Scientist: The target is protein MIX23 from Neoptera, possibly just one domain of it: MIADMVKLKNNYENREAAIKRCITVSADRVRGLWEQREKNEDSNVLKALRKEQTKLRLLQAELNVEEVLRERTTKVYYERCRPFYKPPDLRV

The starting design is a 73-residue minibinder: PSDEEKLEEYTKKAIELYEKYKNTGSADERMVEILFDVIAMAYRILKIADDEPLRNLLRPSLEIIKNLIEILQ

Structure prediction before any mutation:
Amino acid sequence: MIADMVKLKNNYENREAAIKRCITVSADRVRGLWEQREKNEDSNVLKALRKEQTKLRLLQAELNVEEVLRERTTKVYYERCRPFYKPPDLRV
Amino acid sequence: PSDEEKLEEYTKKAIELYEKYKNTGSADERMVEILFDVIAMAYRILKIADDEPLRNLLRPSLEIIKNLIEILQ
């Protein structure tokens, strides 16, 4: 029970870090494609830019969803395990 | 098995858990709802994953899904 909570917390942290890394990669790609588009308007560059902007938008949304899911998971898990212990903090 | 195959297998297990806990009003029922939300996140990533950084994001999602299933079984 406590070990499950620690493992779950670590896995949420790993996913959040992975999402942030993907956001960084995607943002760098968008910048590079934007610079290419300004120098040489190519329909393939525009398509790649739009695709990468869509990926970036999704990843930013997924980061927000992850934060909500992490908080919900913690709350529900403690409610499930209430017979064995009290929540570790009181939320300020 | 591939990450896609694991995701499909976990989804089948999640459906079984949904049937087990639906209409119980329990914390387990709410945990199943979270499980499906994490599964949905994984499928959204899979739909757009055409490069290694995005495909590598599936692995952390699968670990969370696995943990939730283990807790609920």

How does it sit on the target?

Colleague: Every structure and binding change here is a computed prediction, with nothing measured in the lab. The binder lays its second and third helices against the target's helices. On the second, Met31 and Ile34 cover the area around target Val76, while Asp37 and Arg44 pair with target Arg72 and Glu62. On the third, Leu54, Leu57, Ile64, Leu68 and Ile71 form a hydrophobic stripe. Between them, loop residues Asp50 and Asp51 face positively charged target side chains.

Scientist: Binder Leu54 rests against target Lys55 and Leu59. Is predicted binding better after p.Leu54Ala, or not?

Colleague: Not. It's far worse, and the mutant has no reliable placement on the target. The starting design may depend on that hydrophobic contact to stay seated. It remains the parent, the design each new mutant is built on and compared with.

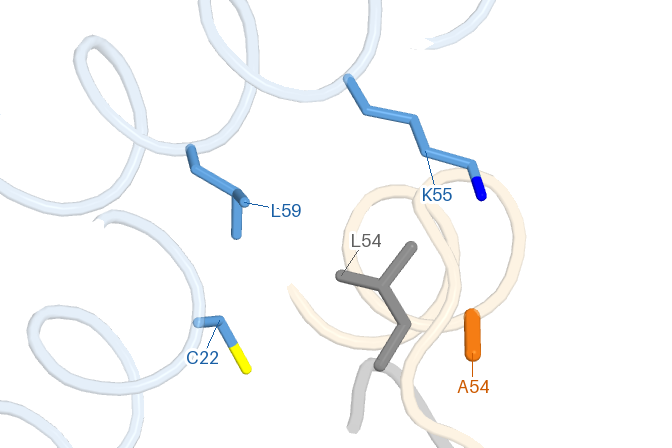
p.Leu54Ala, overlaid on the parent's pose near target Cys22, Lys55 and Leu59, with the old side chain gray, the new one orange and target residues blue. These views use one predicted model apiece and draw its polar contacts as dashes; a bond that most other predictions lack is treated as absent in the text.

Scientist: Binder Ile34, in the second helix, lies against target Arg72, Thr73 and Val76. Would p.Ile34Glu leave it binding any differently from the parent?

Colleague: Yes, much more weakly in the prediction, with no trustworthy pose. Burying a carboxylate against valine and threonine probably costs more than the nearby arginine can repay.

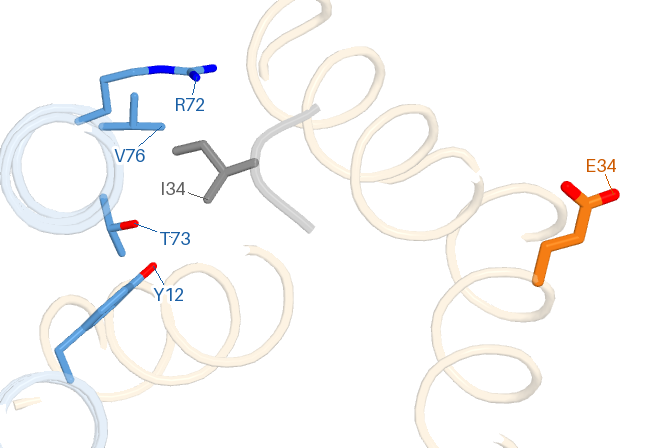
p.Ile34Glu, overlaid on the parent's pose beside target Tyr12, Arg72, Thr73 and Val76.

Scientist: Tyr43, in the binder's second helix, makes no lasting contact with the target. Does p.Tyr43Lys make the association less stable?

Colleague: No, predicted stability is about the same. Lysine doesn't engage the target either, so its charge presumably has little to act on.

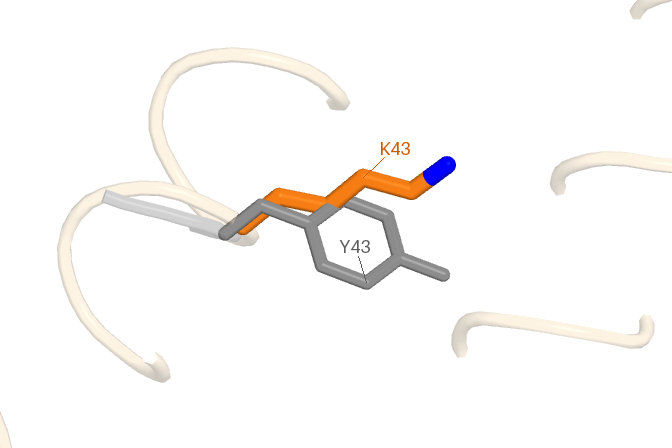
p.Tyr43Lys, with no target residue close enough to draw.

Scientist: Glu16 is on the binder's first helix, clear of the target. Weaker or stronger: the binder with p.Glu16Lys?

Colleague: Neither, as modelled. Lys16 is also out of reach, which likely explains why even a charge reversal passes unnoticed.

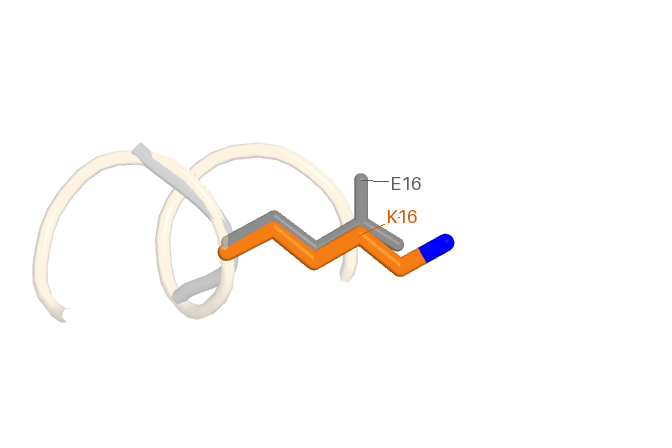
p.Glu16Lys, with no target residue in range.

Scientist: Binder Val38, in the second helix, only grazes target Tyr12, Arg15 and Leu69. Suppose I introduce p.Val38Asn. What happens to binding?

Colleague: Predicted binding increases. Asn38 hydrogen-bonds to target Tyr12 and Arg15, whose polar ends probably suit an amide better than valine's methyl groups. Elsewhere, binder Glu33 gains a salt bridge to target Arg72, and binder Leu54 reaches target Cys22. This mutant becomes the parent.

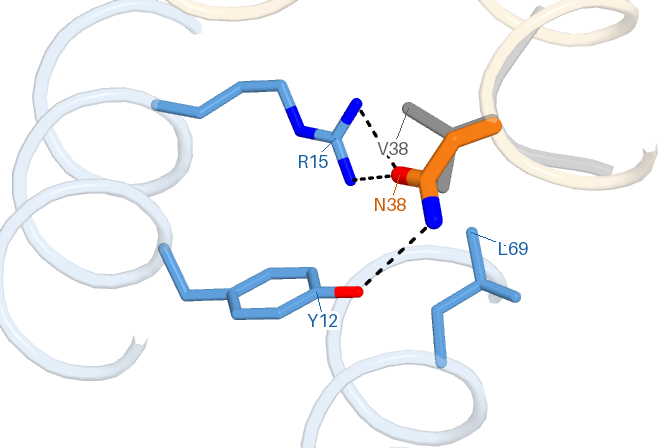
p.Val38Asn among target Tyr12, Arg15 and Leu69.

Scientist: Ala40, on the same binder helix, has no regular partner on the target. Is the p.Ala40Lys mutant going to bind worse?

Colleague: No, it's expected to bind about equally. The longer side chain finds no partner either. Binder Asn67 trades a hydrogen bond to target Lys7 for contact with target Leu8, with no evident net effect.

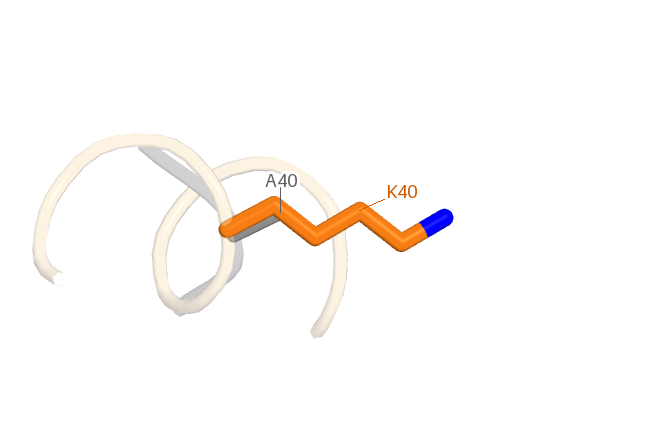
p.Ala40Lys, with no target residue near enough to show.

Scientist: In this parent, binder Leu54 touches target Cys22, Lys55 and Leu59. Is binding better after p.Leu54Ala here, or not?

Colleague: Not better; essentially unchanged in the prediction. Ala54 just brushes target Cys22 and Lys55, and binder Ile48 shifts from target Leu58 to Leu59. The same substitution was very costly in the starting design, and the only sequence difference is Asn38. Its hydrogen bonds plausibly anchor the binder enough to make the leucine dispensable.

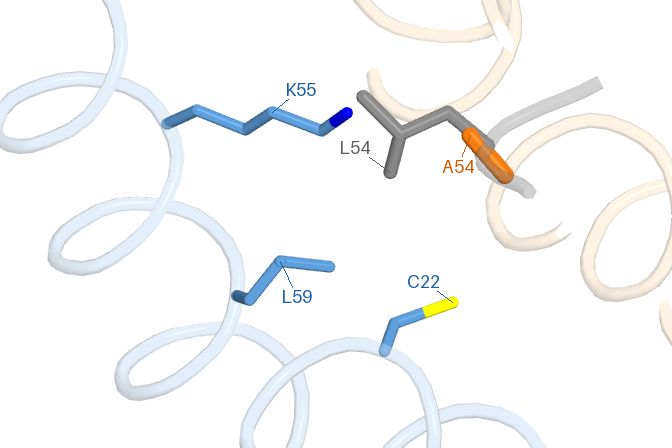
p.Leu54Ala beside target Cys22, Lys55 and Leu59.

Scientist: Binder Arg44, in the second helix, forms a salt bridge with target Glu62. Would p.Arg44Gly change how it binds relative to the parent?

Colleague: Yes, it's predicted to bind more weakly. The bridge is gone, and Gly44 makes only glancing contact with target Leu58. Glycine also tends to loosen helices, so this mutant alone can't separate the two explanations.

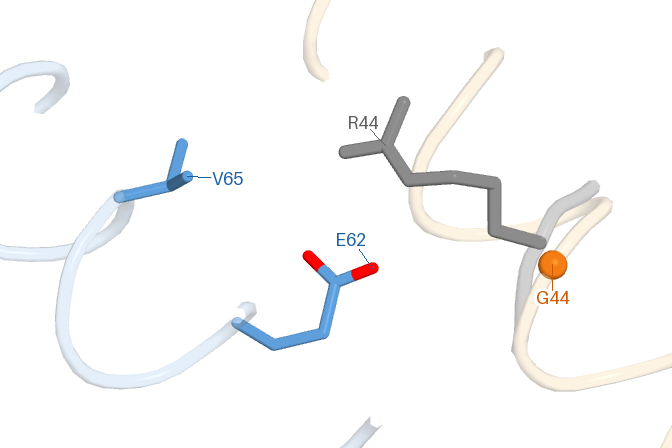
p.Arg44Gly near target Glu62 and Val65.

Scientist: Back to binder Leu54, against target Cys22, Lys55 and Leu59. Does p.Leu54Phe make the association less stable?

Colleague: No, computed stability is about the same. The ring keeps those neighbors and adds target Val25 and Ser26, but the salt bridges from binder Glu33 to target Arg72 and binder Asp51 to target Lys55 disappear. With Asn38 present, side-chain size at position 54 seems to matter little.

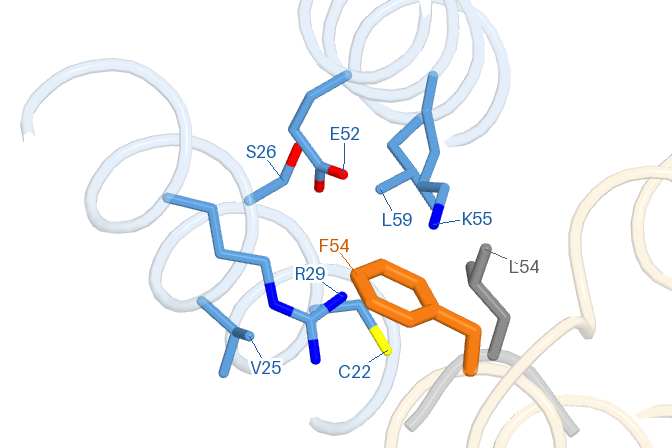
p.Leu54Phe amid target Cys22, Val25, Ser26, Arg29, Glu52, Lys55 and Leu59.

Scientist: Phe36, in the binder's second helix, doesn't consistently touch the target. Weaker or stronger with p.Phe36Leu?

Colleague: Neither, by prediction. Leucine stays off the interface too, and probably serves as an adequate hydrophobic replacement. The bridge from binder Glu33 and the hydrogen bond from binder Asn67 to target Lys7 both drop out, suggesting neither is essential.

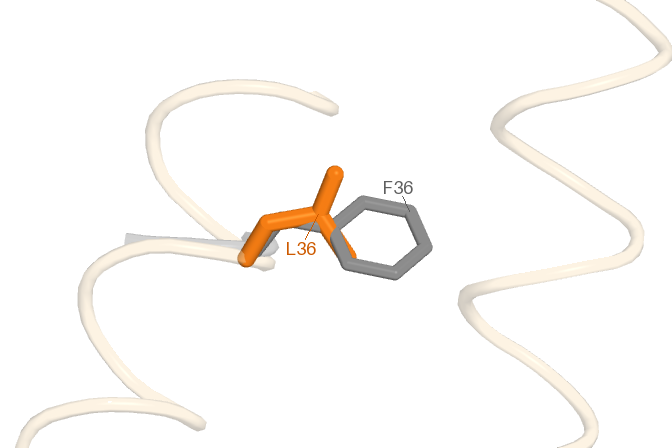
p.Phe36Leu, with no target residue within drawing distance.

Scientist: Binder Asn67, in the third helix, leans on target Lys7 and hydrogen-bonds to it. What happens to binding if I introduce p.Asn67His?

Colleague: Predicted binding stays put. His67 hydrogen-bonds to target Asp4 instead, and lies against Asp4, Lys7 and Leu8. It looks like an even exchange of one polar contact for another.

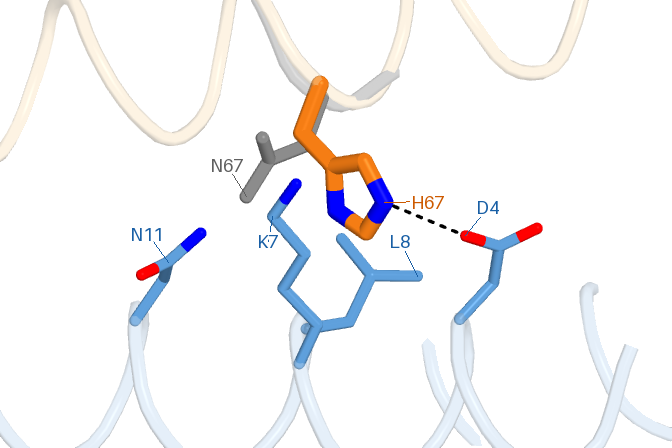
p.Asn67His beside target Asp4, Lys7, Leu8 and Asn11.

Scientist: The parent still has binder Arg44 paired with target Glu62. Is the p.Arg44Ala mutant going to bind worse?

Colleague: Yes, worse, as modelled. Ala44 only skims target Leu58 and cannot form the bridge. Alanine suits helices well, yet it loses ground as glycine did, which points to the missing arginine side chain and its charge pairing as the shared cause.

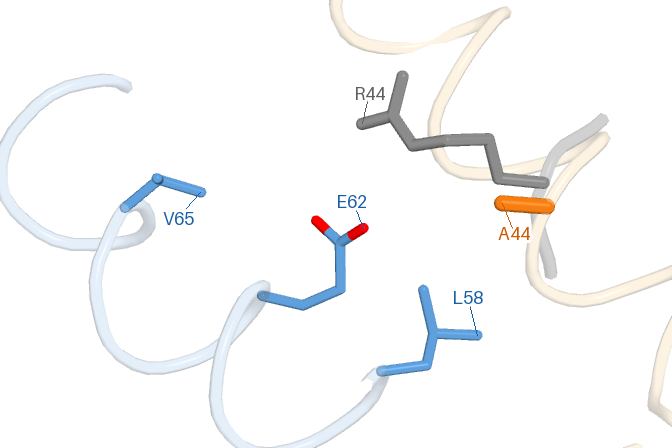
p.Arg44Ala near target Leu58, Glu62 and Val65.

Scientist: Binder Ser61, in the third helix, hydrogen-bonds to target Arg15. Is binding better after p.Ser61Trp, or not?

Colleague: Not. The prediction is far worse. Trp61 presses against target Arg15 and Ile19, and binder Met41 picks up target Val65 and Glu66, but serine's hydrogen bond is lost. The bulky ring probably crowds Arg15, which is also a partner of binder Asn38. More contact need not mean a better fit.

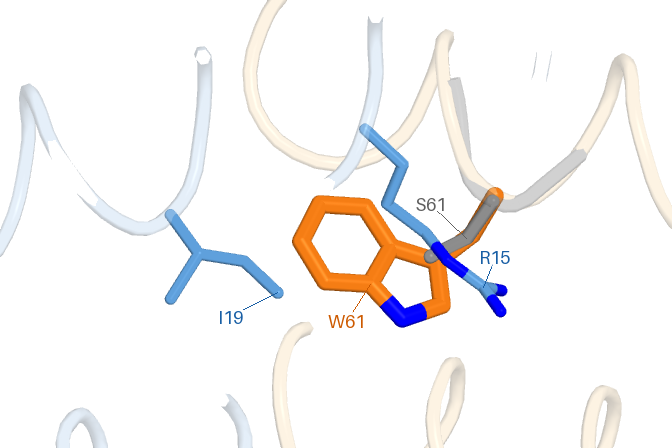
p.Ser61Trp against target Arg15 and Ile19.

Scientist: Next door, binder Pro60 sits against target Arg15. Would p.Pro60Ala leave it binding any differently from the parent?

Colleague: Yes, more strongly in the prediction. Ala60 keeps that contact, and binder Leu57 now meets Arg15 too. Alanine restores the backbone hydrogen-bond donor that proline lacks, perhaps letting the helix settle better. The gain comes despite binder Glu33 and Asp51 losing their bridges to target Arg72 and Lys55, and binder Ile48 leaving target Leu58. This mutant, which retains Asn38, becomes the parent.

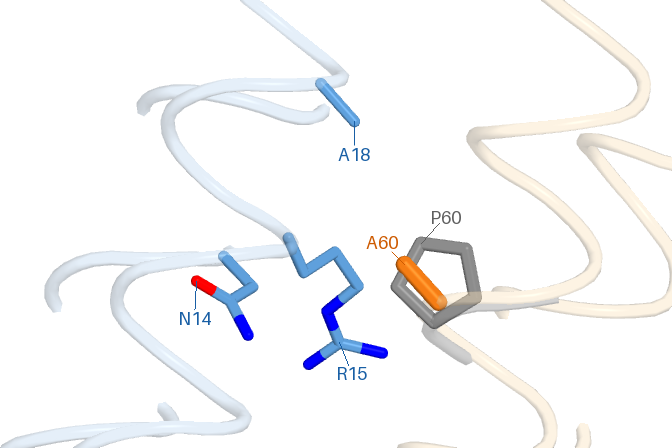
p.Pro60Ala beside target Asn14, Arg15 and Ala18.

Scientist: Binder Arg30, early in the second helix, touches target Val76 and forms a salt bridge with Glu79. Does p.Arg30His make the association less stable?

Colleague: No, expected stability is about the same. His30 keeps the Val76 contact without the bridge. That pair lies toward the rim of the interface, where water may screen it, so it seems to contribute less than the one at binder Arg44.

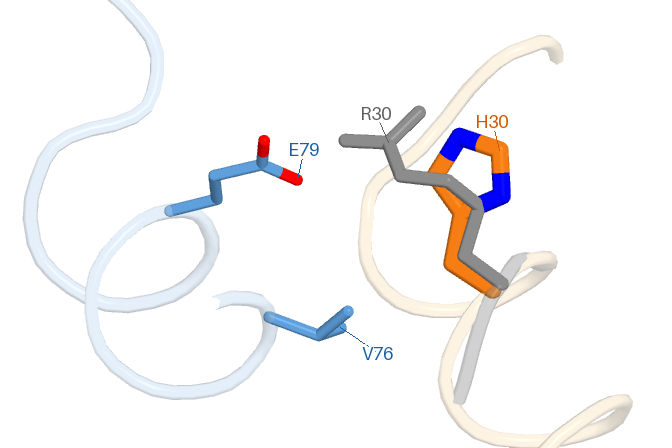
p.Arg30His near target Val76 and Glu79.

Scientist: Binder Met41, in the second helix, nestles against target Arg15, Ile19 and Glu62. Weaker or stronger with p.Met41Lys?

Colleague: Neither, as computed. Lys41 touches target Arg15 and Leu69, bridges to Glu62 and Glu66, and hydrogen-bonds to the Glu62 backbone. Those gains may simply offset the lost Ile19 contact and the cost of stripping water from a charge.

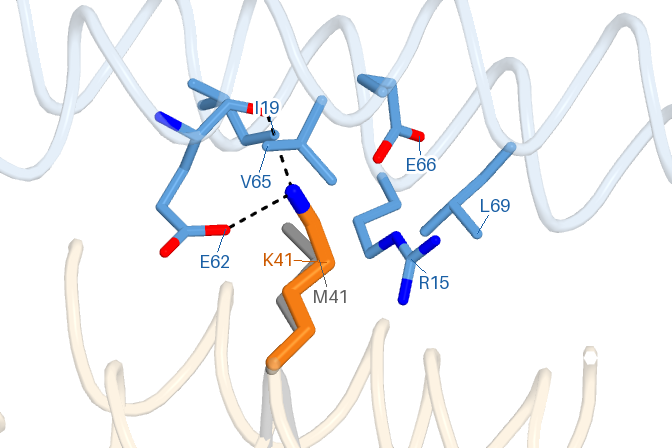
p.Met41Lys among target Arg15, Ile19, Glu62, Val65, Glu66 and Leu69.

Scientist: Binder Glu63, in the third helix, only just reaches target Asn11. If I introduce p.Glu63Arg, what happens to binding?

Colleague: It's predicted to stay put. Arg63 has the same faint contact, so the charge here probably matters little. Binder Ile71 loses touch with target Leu8 at no apparent cost.

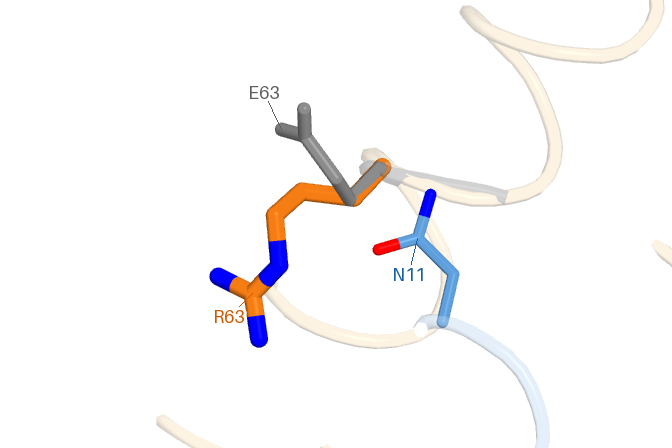
p.Glu63Arg near target Asn11.

Scientist: Which design comes out best overall?

Colleague: The one carrying p.Val38Asn/p.Pro60Ala. It has a confidently modelled interface and is predicted to bind far better than the starting design. Its sequence is: PSDEEKLEEYTKKAIELYEKYKNTGSADERMVEILFDNIAMAYRILKIADDEPLRNLLRASLEIIKNLIEILQ

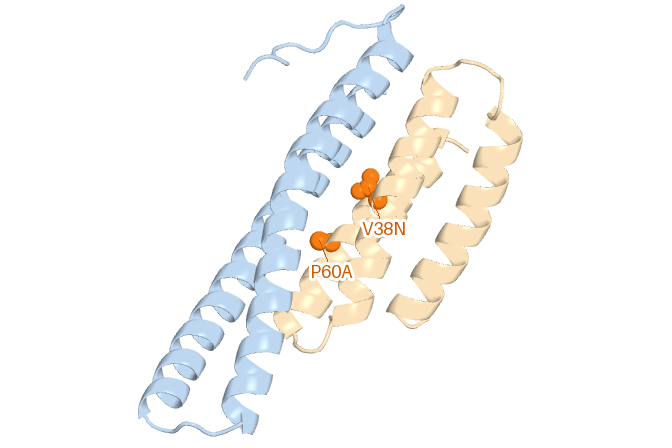
The whole final complex, with the target pale blue, the binder pale orange and the side chains that differ from the start as orange spheres.

Scientist: So what does this target want from a binder?

Colleague: The predictions favor a close fit around target Arg15. That means an amide at binder position 38 to hydrogen-bond with target Tyr12 and Arg15, a small polar serine at 61, and alanine over proline at 60. They also favor hydrophobic Ile34 against target Thr73 and Val76, and Arg44 opposite target Glu62. Binder Leu57, Ile64, Leu68 and Ile71 line the modelled interface as well, though no mutant tests them.

They argue against an acid at binder position 34, a bulky ring at 61 and cutting back Arg44. Leu54 is worth keeping unless the binder has Asn38, with which alanine or phenylalanine does about as well. Binder positions 30, 41 and 67 accept the alternatives tried, and the substitutions at 16, 36, 40, 43 and 63, which have little or no contact with the target, leave predicted binding much as it was.